# Editing a minibinder against a cold-shock domain

We begin with a helical minibinder of 92 residues, modelled against a CSD (cold-shock domain) containing protein.

The target: MAVGTVKWFNDNAGFGFIGPDDGGAEIFVHVSVSQANMAEGQKVEFDVHQGPNGPEAFNKLRLDRLSLLNQAQGK

The starting binder: SEEEARRNAINPMKLGIDLLREDLRKRLREMGVSEEEARRVEEEFERMLEEALEEAKRKEVSARELRRDIIDDLKELAGELEELLEEARRRN

In silico complex, binder last:
Amino acid sequence: MAVGTVKWFNDNAGFGFIGPDDGGAEIFVHVSVSQANMAEGQKVEFDVHQGPNGPEAFNKLRLDRLSLLNQAQGK
Amino acid sequence: SEEEARRNAINPMKLGIDLLREDLRKRLREMGVSEEEARRVEEEFERMLEEALEEAKRKEVSARELRRDIIDDLKELAGELEELLEEARRRN
């Protein structure tokens, strides 16, 4: 499981790329692995699966959900 | 290896290209353009896609730089897709 930032995502075509926080190479992501809307700069948690066309990301957006809960709780 | 790293950059480009092609076809169909106009627009875009992919394969840069270039190329191709749709909309 890894954490990264969305580098670019095309809503119409349903794909984009994630830049891992550890500085590794950008990882392809397709709509079928997304549970929420993806926007450039968004932090995401994902798993990498080795597919026939190389590594692909399976997106889990738990970090965004925790951020929303923190805002609701206030400071 | 460098060769493997380059393949891992090119393969995502091929996937992105396939998805852009499908998106163009879907959106032309939704616009209701004639089959002839749709084929003409698709052929024009296909030439753009093929040229971009072949150029990426020829680049003499590191695999890391190639991957970054590919992301930029896909952004640019997505922009060209939008321009082709706008042009098709004006003609219909």
């Amino acid at each position: 499981m890894a954490v990264g930032t969305v580098k670019w995502f095309n809503d119409n075509a349903g794909f984009g790329f994630i830049g891992p926080d550890d500085g590794g190479a950008e990882i392809f992501v397709h709509v079928s692995v997304s549970q929420a809307n993806m926007a450039e700069g968004q932090k995401v948690e994902f798993d990498v699966h080795q597919g026939p066309n190389g590594p692909e990301a399976f997106n889990k957006l738990r970090l965004d959900r925790l951020s929303l809960l923190n805002q609701a709780q206030g400071k | 290896s460098e060769e493997e790293a380059r393949r891992n950059a090119i393969n995502p480009m091929k996937l992105g290209i396939d998805l852009l092609r499908e998106d163009l076809r879907k959106r032309l169909r939704e616009m209701g353009v004639s089959e002839e106009e749709a084929r003409r627009v698709e052929e024009e875009f296909e030439r753009m896609l093929e040229e971009a992919l072949e150029e990426a394969k020829r680049k003499e840069v590191s695999a890391r730089e190639l991957r970054r270039d590919i992301i930029d190329d896909l952004k640019e191709l997505a922009g060209e897709l939008e321009e082709l749709l706008e042009e098709a909309r004006r003609r219909n």

The binder lays its first and third helices across a set of aromatic side chains on the target's strands. From helix 1, P12 rests on the target's F17 and F28, L15 on F28 and N53, L19 on F15 and H30, and L20 on F15. From helix 3, I71 meets the target's F17 and E26, L74 meets W8, F15 and F17, and K75 lies against W8. Around this patch, the binder's N11, D23, R27 and R67 reach the target's loops.

Every structure here, and every gain, loss or tie, is a computational estimate rather than a measurement. Each variant is built on the best design so far, the incumbent, and compared with it.

## I17L

How would binding to the target shift if the binder took on I17L? It would probably not shift.

Binder position 17 is on helix 1, but neither isoleucine nor leucine keeps a steady contact with the target there. Exchanging these hydrophobic isomers seems to offer the target nothing new, and the starting design remains the incumbent.

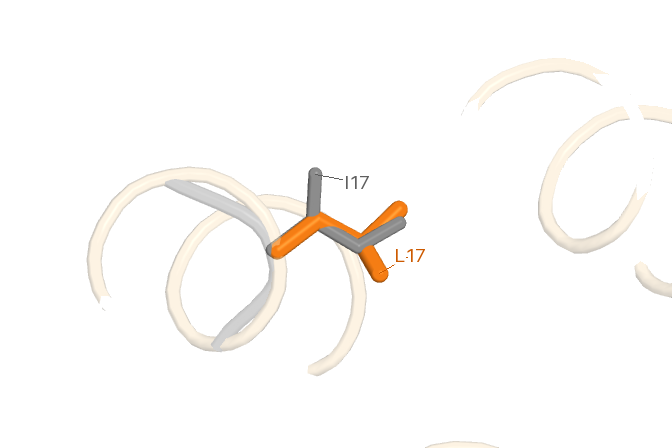
I17L, with the old binder laid onto the new pose; close-ups show the old side chain in gray, the new in orange and target residues in blue, though none is near enough to draw here. Here and below, any dashes link polar atoms that lie close in one sampled model; the description keeps to bonds found in a majority of the models.

## P12A+L15M

Does P12A+L15M make this a better or a worse binder? A better one, by prediction.

On helix 1, alanine keeps proline's contacts with the target's F17 and F28. Methionine keeps leucine's contacts with the target's F28 and N53 and adds E56, while the binder's N8 now meets the target's P55. Alanine may suit the helix better, and the long, flexible methionine may follow the surface farther. Since the edits arrive together, we cannot credit either alone. Both enter the new incumbent.

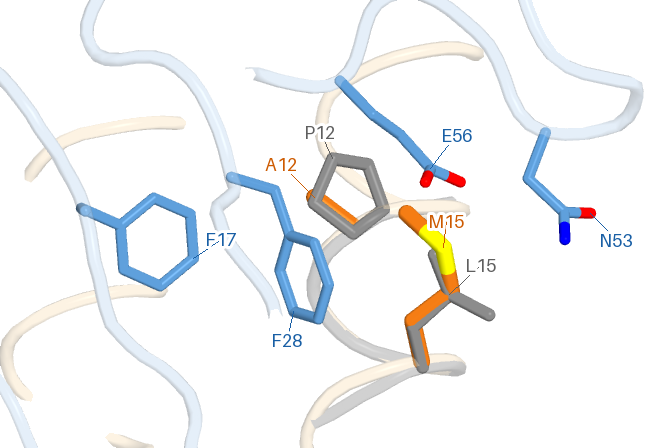
P12A+L15M beside the target's F17, F28, N53 and E56.

## E51R

What would you expect from E51R? Expect roughly unchanged binding.

Binder position 51 is on helix 2, where neither glutamate nor arginine holds a contact with the target. Even a charge reversal apparently matters little away from the interface. E51 stays.

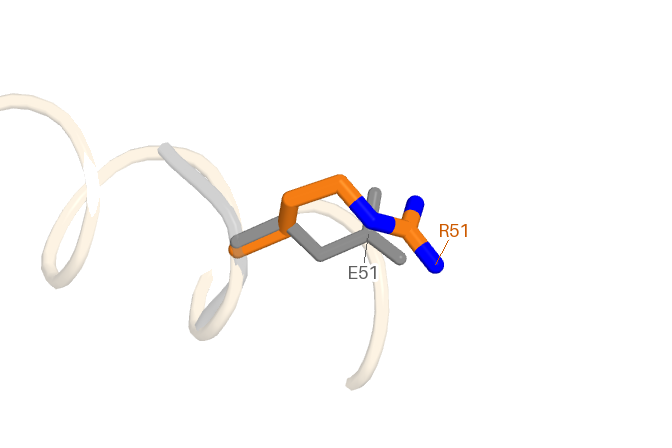
E51R, with no target residue close enough to be drawn.

## I70V

How does I70V change affinity for the target? It probably leaves it unchanged.

Binder position 70 lies on helix 3, next to the contact residue I71, yet it has no steady hold on the target before or after. Neighbours in a helix point about a hundred degrees apart, so adjacent positions can have quite different jobs. I70 stays.

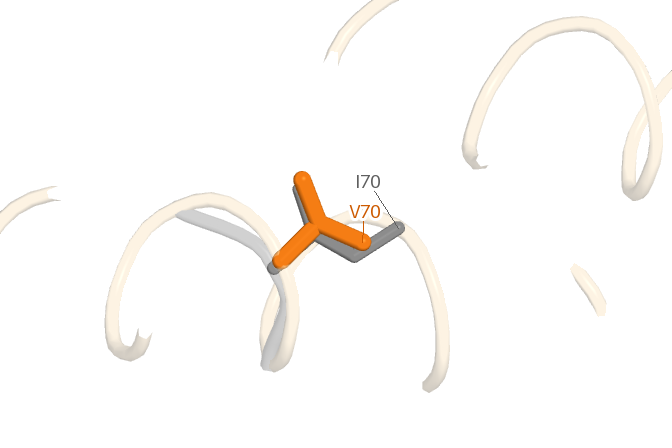
I70V, with no target residue in drawing range.

## K75I

Does the binder bind the target better with K75I? No, the prediction is worse.

Isoleucine, like lysine, touches the target's W8 from helix 3, but the binder's neighbouring L74 loses its contact with that ring. Lysine can lay a flexible carbon chain along a tryptophan while keeping its charge in water. A shorter, branched, uncharged residue may fit this edge less well. The incumbent keeps K75.

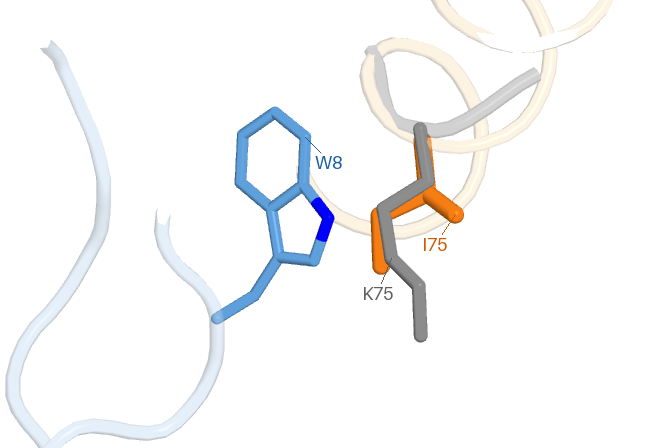
K75I next to the target's W8.

## R67M

Is R67M expected to increase the binder's affinity? Yes, an increase is expected.

Arginine on helix 3 touches the target's E26 and hydrogen-bonds to its backbone. Methionine gives up that bond, stays against E26 and also reaches the target's F17. A nonpolar side chain at the border of the aromatic patch plausibly contributes more than a hydrogen bond for which water can compete. M67 joins the incumbent.

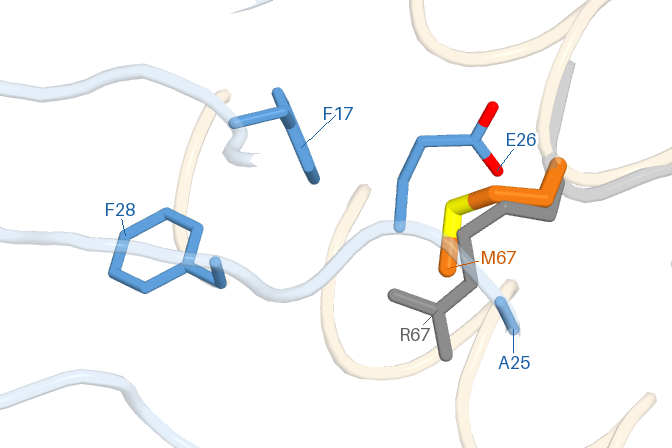
R67M among the target's F17, A25, E26 and F28.

## A12I+I71M

How would binding shift with A12I+I71M? It would likely weaken a great deal.

At binder position 12, where alanine currently touches only the target's F17, isoleucine also meets F28 and N53. At binder position 71, methionine keeps the target's F17 and E26 but trades W8 for K7.

Other contacts move too. The binder's N8 switches from the target's P55 to N53, and its L74 gains the target's F15, while its M15 loses the target's E56 and its M67 loses F17. This suggests that the new shapes unsettle how the helices sit, though we cannot say which edit is responsible. Neither is kept.

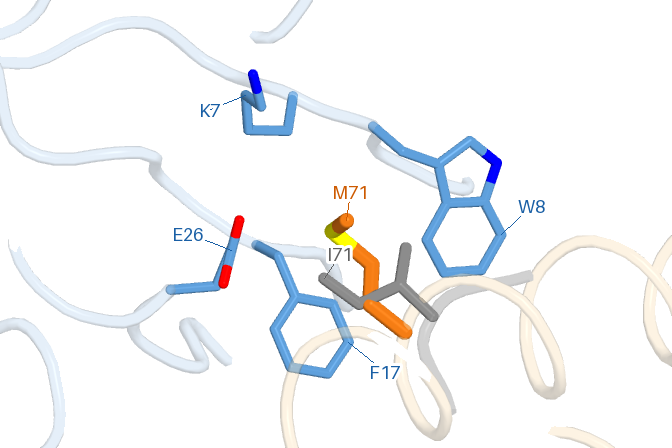
I71M, one of the two edits, with the target's K7, W8, F17 and E26.

## G16F

Would you judge that G16F gives a better or a worse binder? A far worse one, in the model.

The binder's G16, on helix 1, only grazes the target's F15 and F28. With phenylalanine, the complex can no longer be placed with confidence, so we have no reliable new contacts to read. Glycine probably lets the helix lie close over those rings, leaving no room for a third. G16 stays.

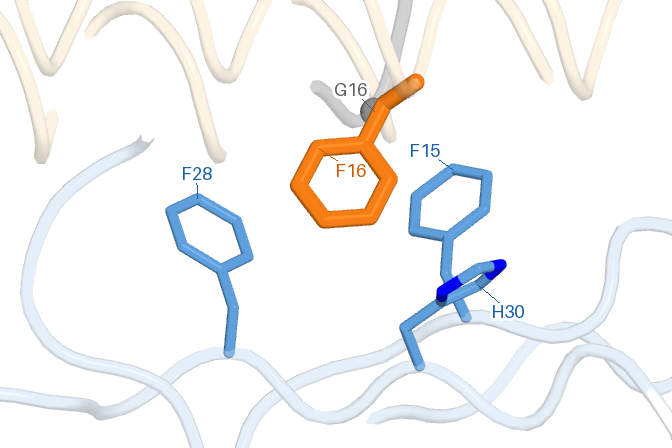
G16F with the target's F15, F28 and H30.

## K75R

What would you expect if the binder carried K75R? Expect about the same binding.

Arginine preserves lysine's contact with the target's W8, and adds a hydrogen bond to the backbone of its K7 and a salt bridge with its E40. These additions bring no predicted gain, perhaps because they compete with water. Together with K75I, this suggests that the position prefers a long, positively charged side chain. K75 is retained.

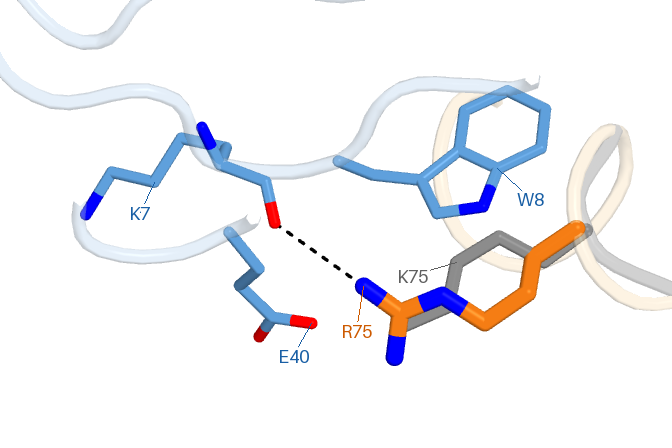
K75R with the target's K7, W8 and E40.

## N11G

How does N11G change affinity? It probably raises it.

Asparagine on helix 1 presses against N53 in a target loop, whereas glycine scarcely touches it. A contact need not be a helpful one: the asparagine may crowd the loop, or shield polar groups from water without compensation. G11 becomes part of the incumbent.

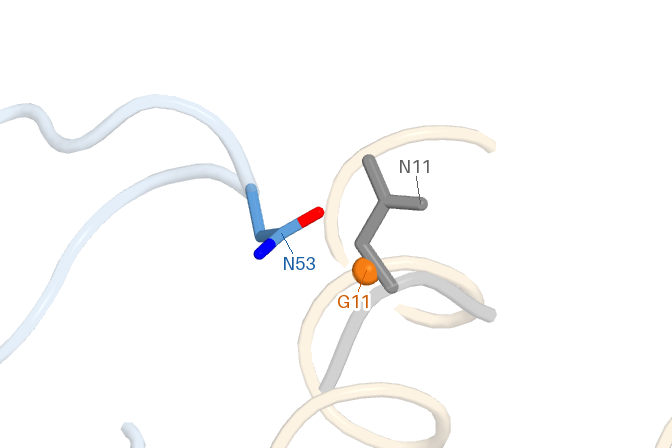
N11G beside the target's N53.

## R68K+E82N

Does the binder bind better with R68K+E82N? No, it is predicted to bind about as well as before.

Both edits are on helix 3. Arginine at 68 only brushes the target's E26, while lysine forms a salt bridge with it, and the binder's M67 loses its own contact with E26. At 82, asparagine gives up glutamate's faint touch on the target's N12. These changes may be individually small or may cancel. Neither edit is carried forward.

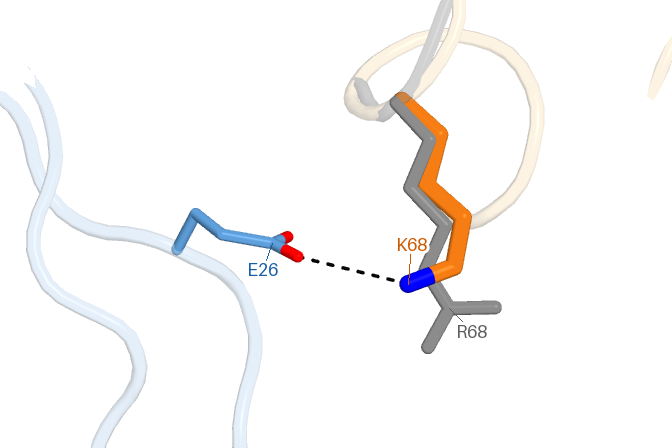
R68K, one edit of the pair, with the target's E26.

## E82Y

Is E82Y expected to increase affinity? No change is expected.

Glutamate at this helix 3 position just reaches the target's N12, and tyrosine finds no steady partner. The binder's R27 gains a hydrogen bond to that same asparagine, with no evident benefit. An aromatic ring seems to offer little where it has no surface to cover, and E82 stays.

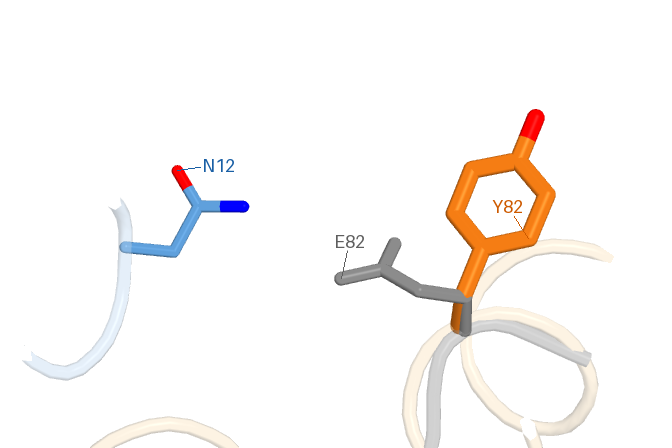
E82Y and the target's N12.

## G11D

How would binding shift if the binder took on G11D? It would likely weaken.

Aspartate restores the contact with the target's N53 that glycine had nearly removed. Asparagine and aspartate are similar in size, and both fare worse than glycine at binder position 11. Crowding or the cost of shielding a polar group would explain both, whereas charge alone would not. The incumbent keeps G11.

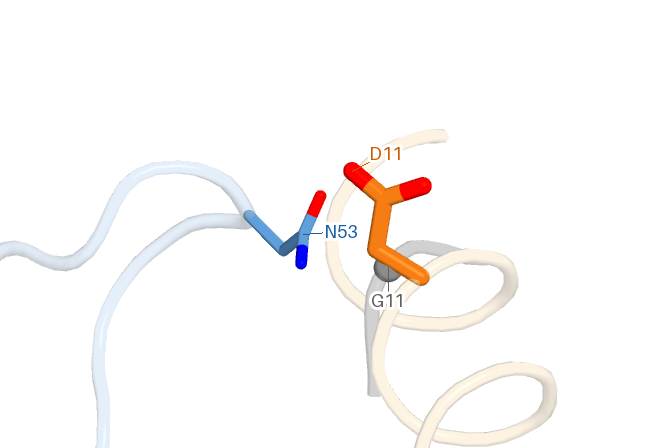
G11D against the target's N53.

## M15V

Is the binder better or worse with M15V? It is predicted to be much worse.

Valine on helix 1 still touches the target's F28 and N53 but loses methionine's reach to E56. Being short and branched near the backbone, it probably fills the space poorly, and it is also less suited to a helix. This supports a long side chain here, although it does not separate methionine from the original leucine, which also lacked the E56 contact. M15 stays.

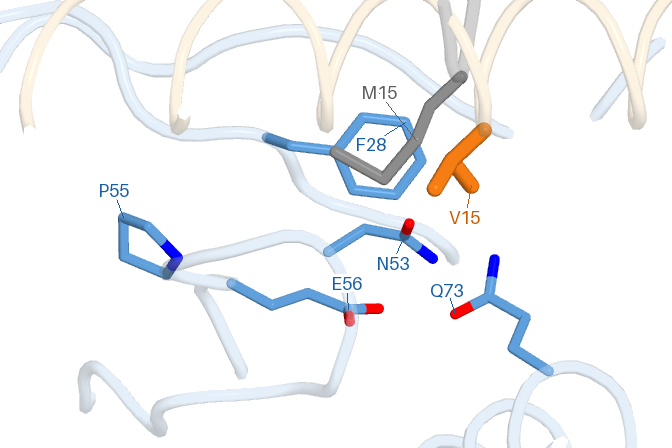
M15V with the target's F28, N53, P55, E56 and Q73.

## G11N+L19P

What would you expect from G11N+L19P? Expect weaker binding.

The binder's N11 again meets the target's N53, undoing an edit that helped on its own. At binder position 19, leucine covers the target's F15, F28 and H30, while proline keeps only F15 and picks up A13. Proline also lacks the backbone hydrogen that a helix needs. It may add to the loss, but the asparagine already gives us a reason for a decline. Neither edit is kept.

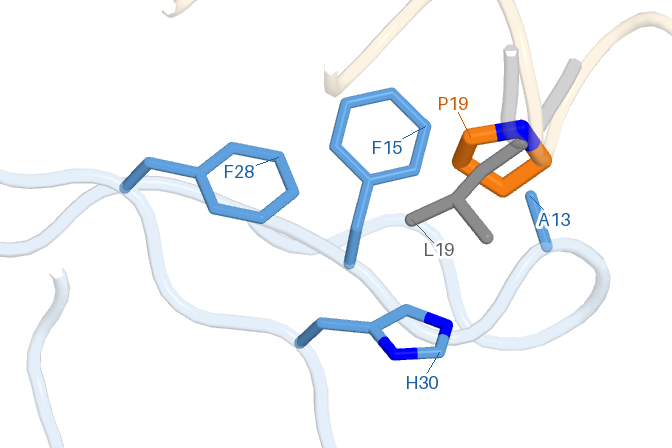
L19P, one of the paired edits, with the target's A13, F15, F28 and H30.

## L19V

How does L19V change affinity for the target? It probably leaves it about where it is.

Valine keeps the target's F15 and H30 and exchanges F28 for A13. At the target's N12, the binder's E82 gains a hydrogen bond while its D23 loses contact. Binder position 19 thus tolerates a shortening that position 15 does not, perhaps because valine still finds enough surface here. L19 is retained.

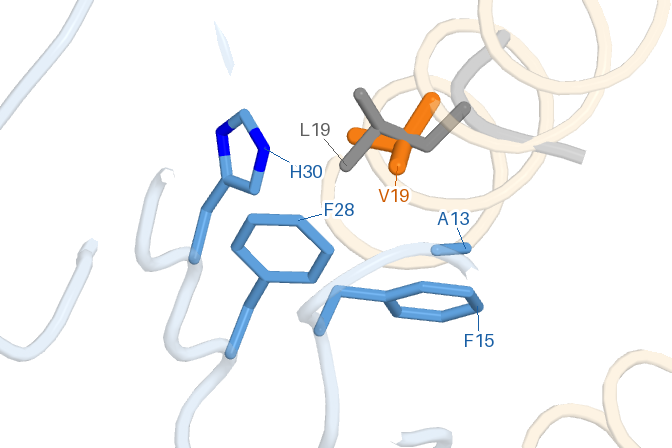
L19V among the target's A13, F15, F28 and H30.

## What the target wants

The best design overall carries N11G+P12A+L15M+R67M. It is predicted to bind far better than the starting design, and its interface is modelled with confidence.

Its sequence: SEEEARRNAIGAMKMGIDLLREDLRKRLREMGVSEEEARRVEEEFERMLEEALEEAKRKEVSARELMRDIIDDLKELAGELEELLEEARRRN

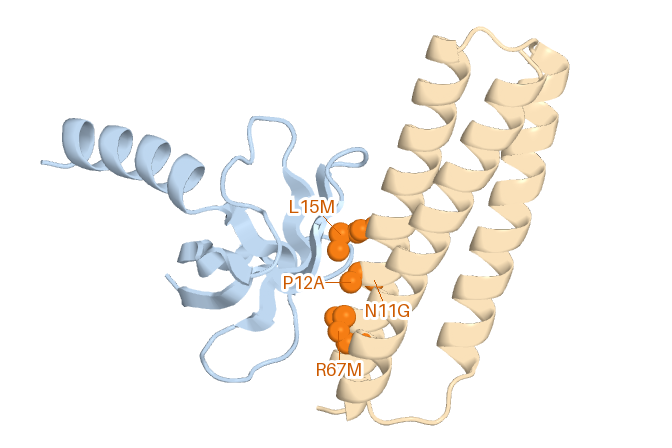
The whole final complex, with the target in pale blue, the binder in pale orange and the side chains that differ from the start as orange spheres.

The predictions favor a close, largely nonpolar cover for the target's aromatic patch. On helix 1, the binder's A12 sits on the target's F17, M15 spans F28, N53 and E56, L19 covers F15, F28 and H30, and L20 meets F15. Binder position 15 appears to need length, while 19 accepts leucine or valine. Glycine is the favored residue among those tried at 11 and 16, where room seems scarce.

On helix 3, the binder's I71 and L74 share the target's F17, with I71 also touching E26 and L74 touching W8. The predictions favor lysine or arginine at binder position 75, against the target's W8, and methionine over arginine at 67, beside its E26. At the rim, the binder's N8 meets the target's P55, D23 meets N12 and A13, and R64 touches A25 and hydrogen-bonds to the backbone of G23, though none of these three is tested by an edit.

The predictions argue against asparagine or aspartate at binder position 11, valine at 15, phenylalanine at 16, isoleucine at 75, and the pair A12I+I71M. Added salt bridges at the rim and edits away from the target bring no predicted gain in these variants, so the fit over and around the aromatic patch deserves attention first.